# Mutating a minibinder against a Caulobacteraceae tail assembly chaperone

The target was a tail assembly chaperone from a Caulobacteraceae bacterium.

Target sequence: MALTREQIKAKRGVRPRVPVEVPELGGTVYVARMTARERDDFEFMVTGGKVGMPTTPKNIRAKFCTLVCVKEDGTRMFEEDDAEWIGDLDTNVVQAIVDEGFRLNGIGVNALEDATKN

Starting binder sequence: QKLTKSEIESYLIIFLYALYYAVKKGDKEEAEYAIDYAKELIKELDKFDPENAKRFRNIFEKFEKKHLKKLSQ

Predicted structure:
Amino acid sequence: MALTREQIKAKRGVRPRVPVEVPELGGTVYVARMTARERDDFEFMVTGGKVGMPTTPKNIRAKFCTLVCVKEDGTRMFEEDDAEWIGDLDTNVVQAIVDEGFRLNGIGVNALEDATKN
Amino acid sequence: QKLTKSEIESYLIIFLYALYYAVKKGDKEEAEYAIDYAKELIKELDKFDPENAKRFRNIFEKFEKKHLKKLSQ
Repeated sequence: MALTREQIKAKRGVRPRVPVEVPELGGTVYVARMTARERDDFEFMVTGGKVGMPTTPKNIRAKFCTLVCVKEDGTRMFEEDDAEWIGDLDTNVVQAIVDEGFRLNGIGVNALEDATKN
Repeated sequence: QKLTKSEIESYLIIFLYALYYAVKKGDKEEAEYAIDYAKELIKELDKFDPENAKRFRNIFEKFEKKHLKKLSQ
């Protein structure tokens, strides 16, 4: 059956999410499949976008966390500016989130090699 | 603080995507920037995991050759 416009709109923000244990903080953080807009934001983030100095690598794992971390109900946990303090968290916490975010979002060497086959 | 092996690999993946998108946009400066940063990270990875460093080196060289070939044609 073909979906209606209203049925599609009702699914805004509905996407898979998984819990990630972060024992360093004594709890669990949810990591989600990015929305289309968030995936476009990922592209902008990784290109740095601008001239001059190579600022893209600074704190980029924390910036990625802001794109993929969600509350238990699936809504965004962080805003872009939260990367400033997320980068001060235990590196193992940030890395655990990044690892799952890469997996859930199909970000990796194998996925990119497949995408570049013509 | 020095980067761990896992952190280096995460950065390399990110720069590989940066290279991919730069090539799609035709942005040579951004592509060369991504390649230059990756070369430094690969040198560091080589100290921990030479086999994986070789894998990343081959991937970046393939992109670099493909990008230059398009510009030469």

Every structure, and every gain, loss or lack of change described here, was computed rather than measured.

## Leu16→Arg and Tyr33→His

Once Leu16→Arg and Tyr33→His were introduced, the predicted interaction weakened. Arg16 still lay against target Leu112, but brought charge to a nonpolar contact, while His33 lost the tyrosine's contact with target Pro54. The pose also shifted. The starting design remained the template, the best binder so far.

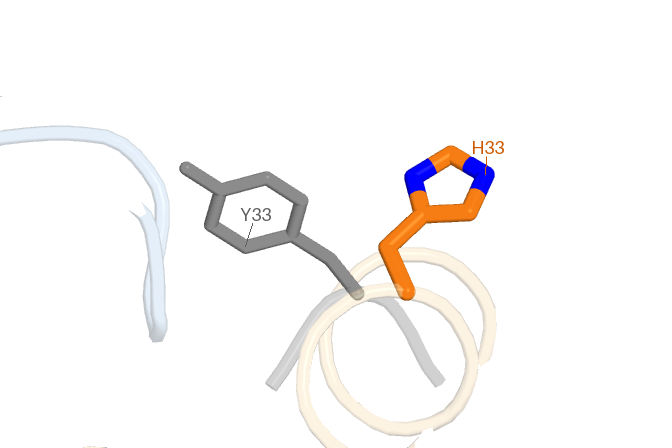
Tyr33→His, with the old binder overlaid on the new pose and no target residue near enough to draw; in close-ups, old side chains are gray, new ones orange and target residues blue. Only one of the repeated predictions is pictured each time, with dashes for its possible hydrogen bonds; a bond that most other predictions lack is treated as absent in the text.

## Tyr11→Gln and Lys25→Thr

The candidate carrying Tyr11→Gln and Lys25→Thr was a weaker predicted binder than the template. Tyr11 had rested on target Ile60, and Lys25 had grazed target Thr47. The new complex could not be modelled reliably, leaving the cause uncertain.

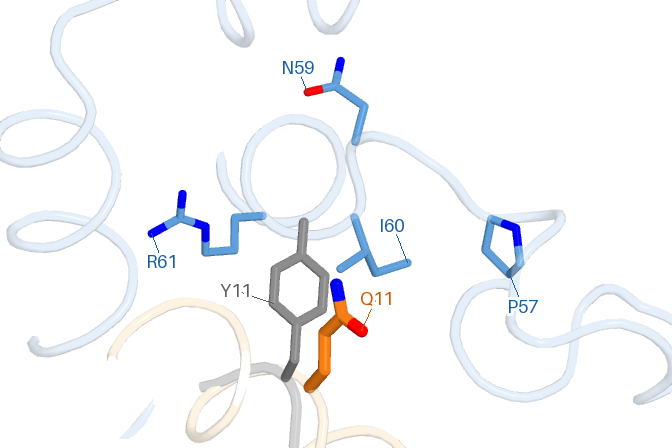
Tyr11→Gln beside target Pro57, Ile60 and Arg61.

## Ser6→Lys and Asn52→Met

Ser6→Lys and Asn52→Met seemed highly favorable to predicted binding, and this candidate became the template. In helix 1, Lys6 gave up serine's hydrogen bond to target Gln95 but stayed against that residue and formed a salt bridge with target Asp99. Position 52 made no lasting target contact either way. The charge pair was the likelier explanation, although neither mutation was tested alone.

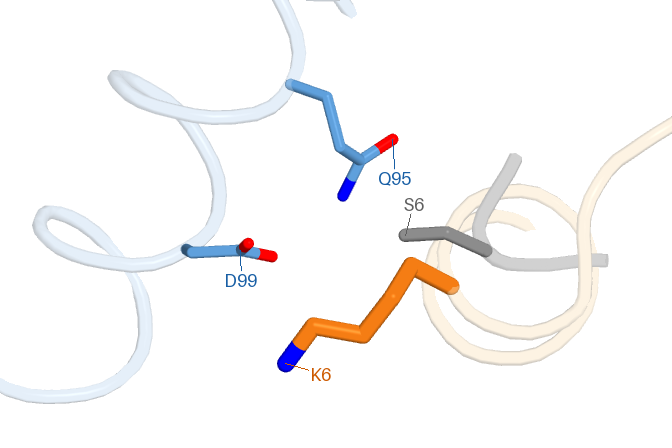
Ser6→Lys beside target Gln95 and Asp99.

## Ile14→Ser and Ala18→Val

With Ile14→Ser and Ala18→Val in place, the predicted interaction weakened sharply, and no dependable pose emerged. Ile14 had nestled among target Val46, Ile60 and Phe102, with Ala18 also against Val46. A small polar serine would probably leave that hydrophobic patch unfilled, and valine may have crowded position 18.

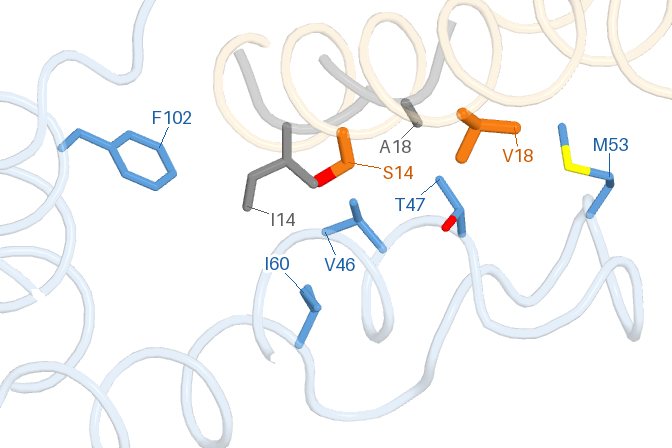
Ile14→Ser and Ala18→Val beside target Val46, Ile60 and Phe102.

## Arg55→Leu

As a variant of the template, Arg55→Leu was predicted to bind much more weakly. From helix 3, arginine had lain against target Val109, hydrogen-bonded to Asn110 and formed a salt bridge with Glu113. Leucine kept none of these contacts, suggesting that reach and polar chemistry mattered here.

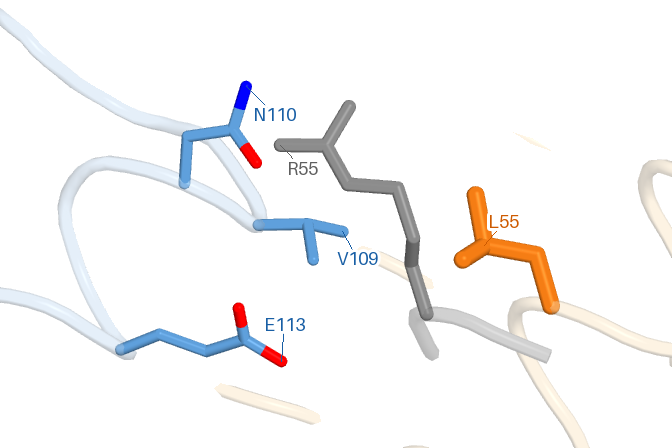
Arg55→Leu beside target Val109, Asn110 and Glu113.

## Glu30→Ile and Tyr33→Trp

The helix 2 mutations Glu30→Ile and Tyr33→Trp appeared unfavorable to computed binding. Ile30 preserved contact with target Thr47. Tyr33 had hydrogen-bonded to the backbone of target Met53 and touched Pro54, Thr56 and Pro57, whereas tryptophan found no stable partner. Either mutation could have contributed.

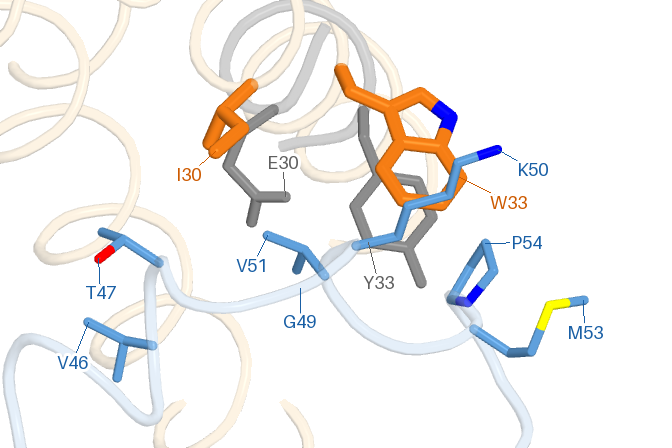
Glu30→Ile and Tyr33→Trp near target Thr47, Met53 and Pro54.

## Tyr20→Leu and Tyr21→Leu

Introducing Tyr20→Leu and Tyr21→Leu greatly weakened the modelled interaction. Leu20 traded target Ala115 for Leu112 and Thr116. Leu21 retained target Glu43 and Thr47 but lost Val46. The broad aromatic rings may have covered this surface better than leucines could.

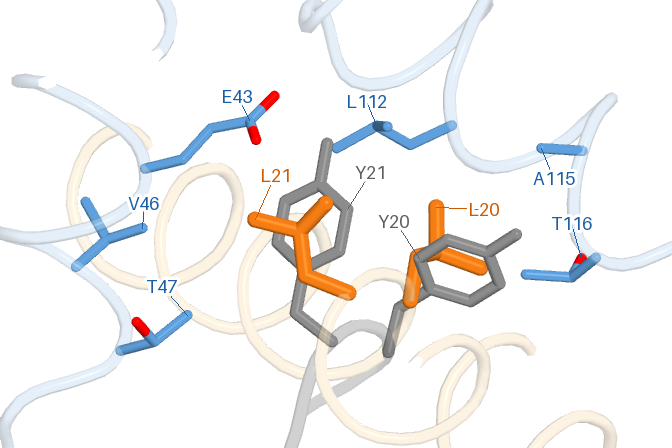
Tyr20→Leu and Tyr21→Leu near target Glu43, Val46, Thr47, Leu112 and Ala115.

## Ile14→Met and Lys62→Val

Ile14→Met with Lys62→Val gave a stronger predicted binder, which became the template. Methionine kept target Val46, Ile60 and Phe102 and also reached Arg61, while position 62 touched target Thr116 before and after. A longer, flexible nonpolar chain plausibly fitted the patch better, though Val62 may have shared the credit.

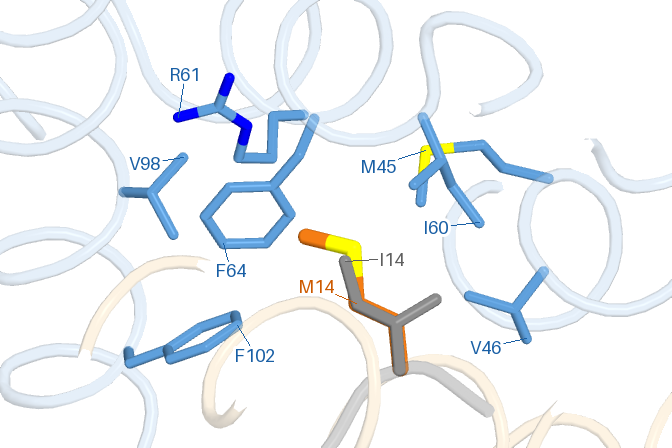
Ile14→Met among target Val46, Ile60, Arg61 and Phe102.

## Met14→Tyr and Glu40→Asp

Met14→Tyr and Glu40→Asp seemed very unfavorable to predicted binding. Tyr14 gained a hydrogen bond to the backbone of target Met45 but lost Arg61 and Phe102. Position 40 stayed off the interface, so a poor fit of the rigid ring was the likelier cause.

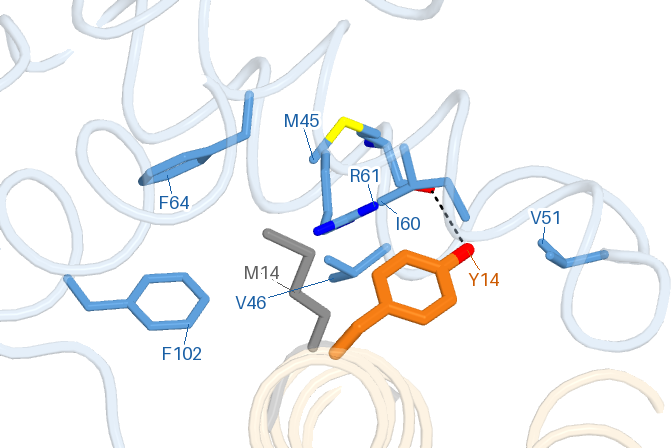
Met14→Tyr near target Met45, Val46, Ile60 and Phe102.

## Ser10→Phe and Tyr20→Val

Once Ser10→Phe and Tyr20→Val were introduced, the computed interaction weakened greatly. Phe10 reached target Ile60, Arg61, Phe64 and Val98 but sacrificed serine's hydrogen bond to Gln95. Val20 lost target Ala115, and binder Glu7 lost its hydrogen bond to target Thr91. The added nonpolar contact apparently did not compensate.

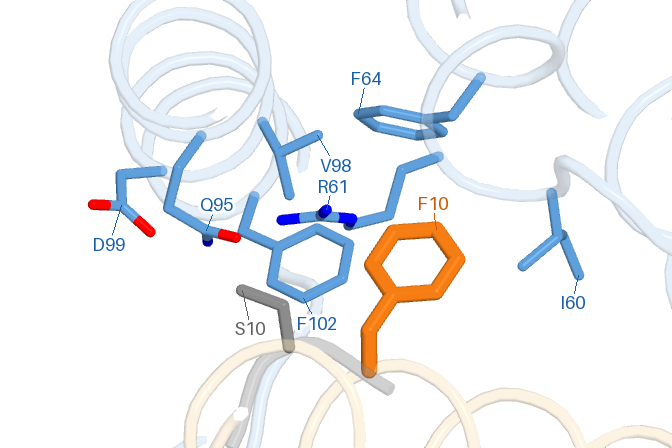
Ser10→Phe near target Phe64, Gln95, Val98 and Phe102.

## Glu7→Lys and Tyr17→Asn

The Glu7→Lys and Tyr17→Asn candidate was a far weaker predicted binder. Lys7 replaced a salt bridge to target Arg61 with neighboring positive charges and lost the hydrogen bond to Thr91. Asn17 only brushed target Phe42, Ile107 and Leu112, where tyrosine had packed while hydrogen-bonding to the Gly108 backbone. Both changes looked costly.

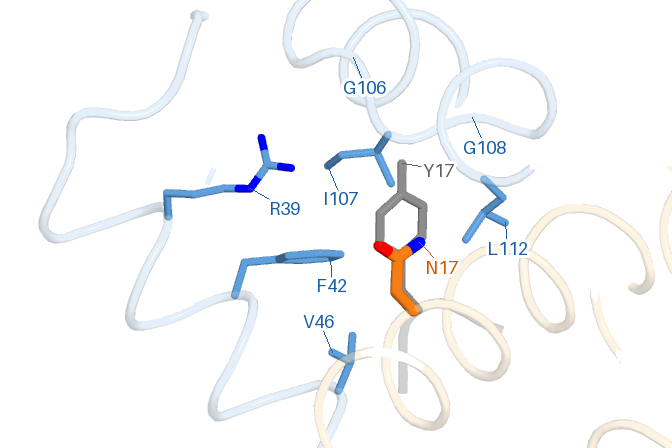
Tyr17→Asn near target Phe42, Ile107, Gly108 and Leu112.

## Tyr33→Glu

Placed in the template, Tyr33→Glu seemed inconsequential for predicted binding. Tyr33 had no persistent target contact in this template, and glutamate formed a salt bridge with target Lys58. The cost of shedding water may have offset that attraction. The mutation was not retained.

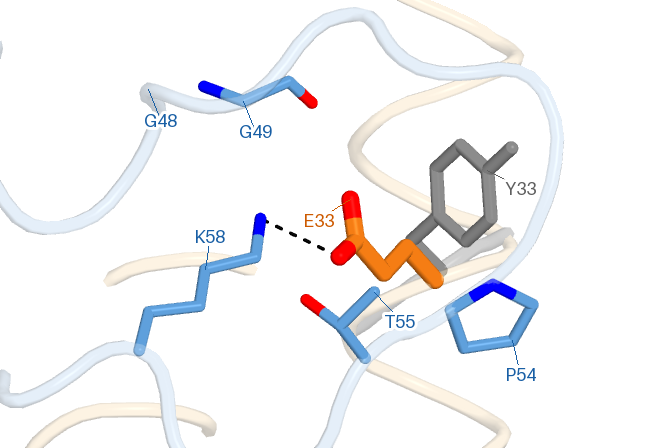
Tyr33→Glu near target Pro54 and Lys58.

## Tyr11→Val and Ala22→Tyr

After Tyr11→Val and Ala22→Tyr, the predicted interaction was much weaker. Val11 kept target Ile60 and Arg61 but lost Pro57 and the hydrogen bond to Arg61. Tyr22 hydrogen-bonded to the backbone of target Thr47 and Gly48, which alanine had not done, yet binder Tyr17, Tyr20 and Tyr21 each lost contact. The added bulk may have disturbed helix 1's seating.

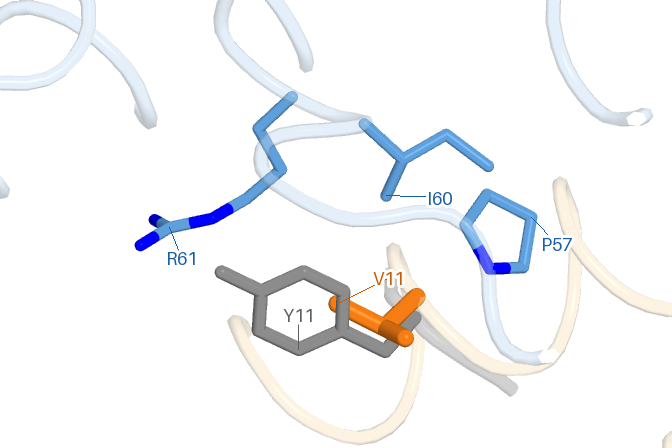
Tyr11→Val beside target Pro57, Ile60 and Arg61.

## Tyr11→Asp

The Tyr11→Asp variant was a stronger predicted binder and became the template. Aspartate relinquished target Pro57 and Ile60 but turned the hydrogen bond with Arg61 into a salt bridge, and binder Met14 gained target Phe42. Complementary charge probably outweighed the lost ring, a benefit that neither glutamine nor valine could have offered.

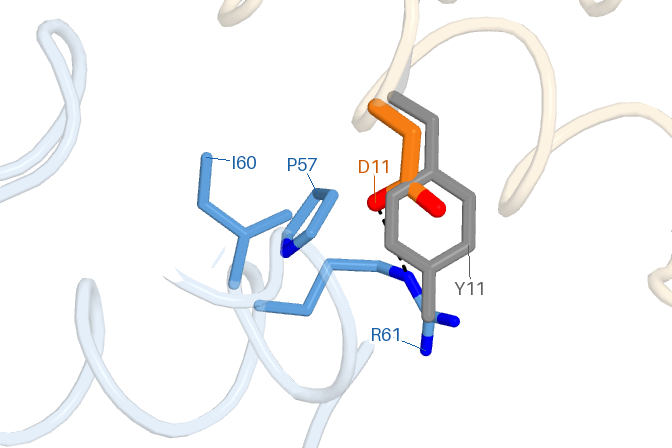
Tyr11→Asp beside target Pro57, Ile60 and Arg61.

## Tyr33→Glu with Asp11 in place

In the updated template, Tyr33→Glu appeared to make little difference to computed binding. It exchanged contact with target Pro54 and Pro57 for a salt bridge with Lys58, apparently an even trade. Tyr33 stayed.

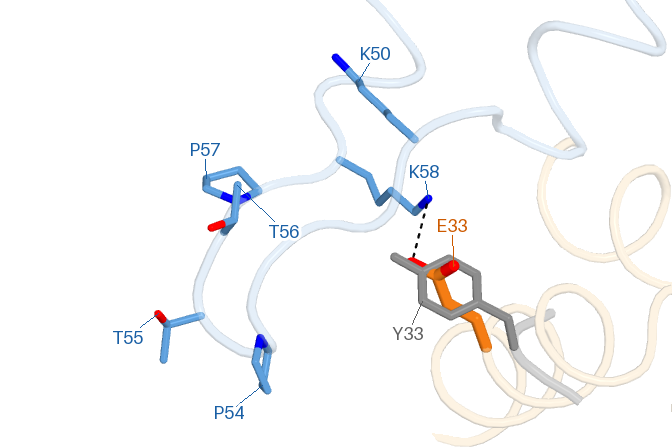
Tyr33→Glu near target Pro54, Pro57 and Lys58.

## Ala18→Gly and Asp27→Asn

With Ala18→Gly and Asp27→Asn introduced, the predicted interaction persisted essentially unaltered. Glycine only skimmed target Val46, where alanine had packed, and loop position 27 remained without a partner. The alanine methyl group therefore seemed dispensable. Neither mutation was kept.

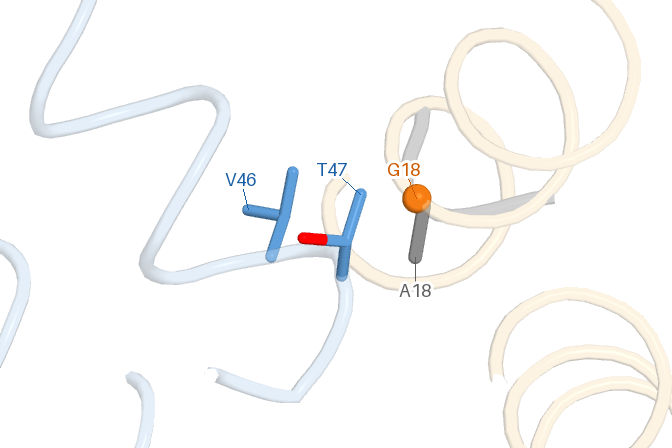
Ala18→Gly beside target Val46 and Thr47.

## Tyr33→Glu and Ala34→Asn

Tyr33→Glu combined with Ala34→Asn made a weaker predicted binder than the template. Glu33 lost target Pro54 and Pro57 without gaining Lys58. Unlike alanine, Asn34 touched target Thr55 and hydrogen-bonded to the Thr56 backbone, while binder Glu30 lost target Thr47. Since Tyr33→Glu alone was neutral, Asn34 or the combination was implicated, though the contacts did not clearly show why.

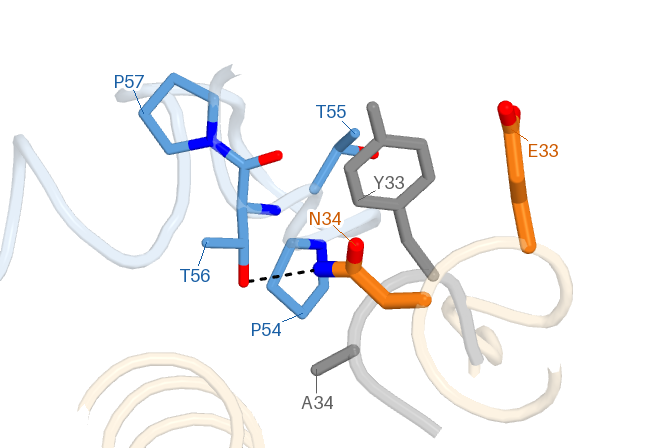
Tyr33→Glu and Ala34→Asn beside target Pro54, Thr55, Thr56 and Pro57.

## The final design

The best design carried Ser6→Lys, Tyr11→Asp, Ile14→Met, Asn52→Met and Lys62→Val. Its interface was modelled with confidence, and it was predicted to bind far better than the starting design.

Final binder sequence: QKLTKKEIESDLIMFLYALYYAVKKGDKEEAEYAIDYAKELIKELDKFDPEMAKRFRNIFEVFEKKHLKKLSQ

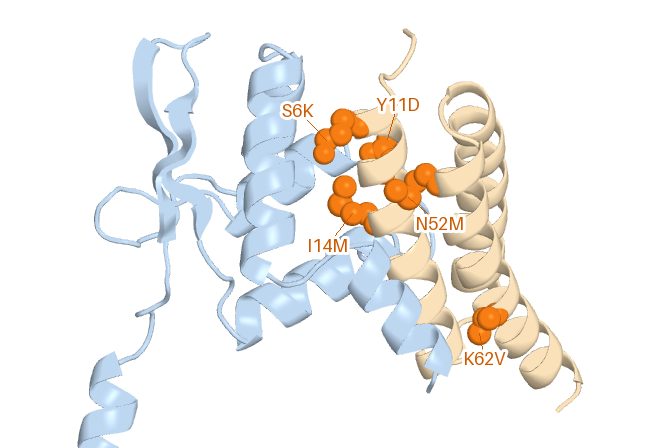
The final complex, with the target pale blue, the binder pale orange and side chains that differ from the start as orange spheres.

## What the predictions favored

The predictions favored a nonpolar center on helix 1 bordered by complementary charges. Binder position 14 suited a flexible hydrophobic chain, such as methionine, against target Val46, Ile60 and Phe102. The best design kept Tyr17 against target Phe42 and Ile107, Tyr20 against Ala115, and Tyr21 against Val46 and Thr47, along with small residues at 10 and 18.

Around this center, the favored pairings were binder Lys6 with target Asp99, binder Glu7 and Asp11 with target Arg61, and binder Arg55 with target Asn110 and Glu113. Position 33 accepted tyrosine or glutamate about equally.

The clearest change to avoid was replacing Arg55 with leucine. Paired mutations also cautioned against serine or tyrosine at 14, positive charge at 7, bulky rings at 10 or 22, and shrinking the tyrosines at 17, 20 and 21. New contacts often failed to improve predicted binding when established ones were lost.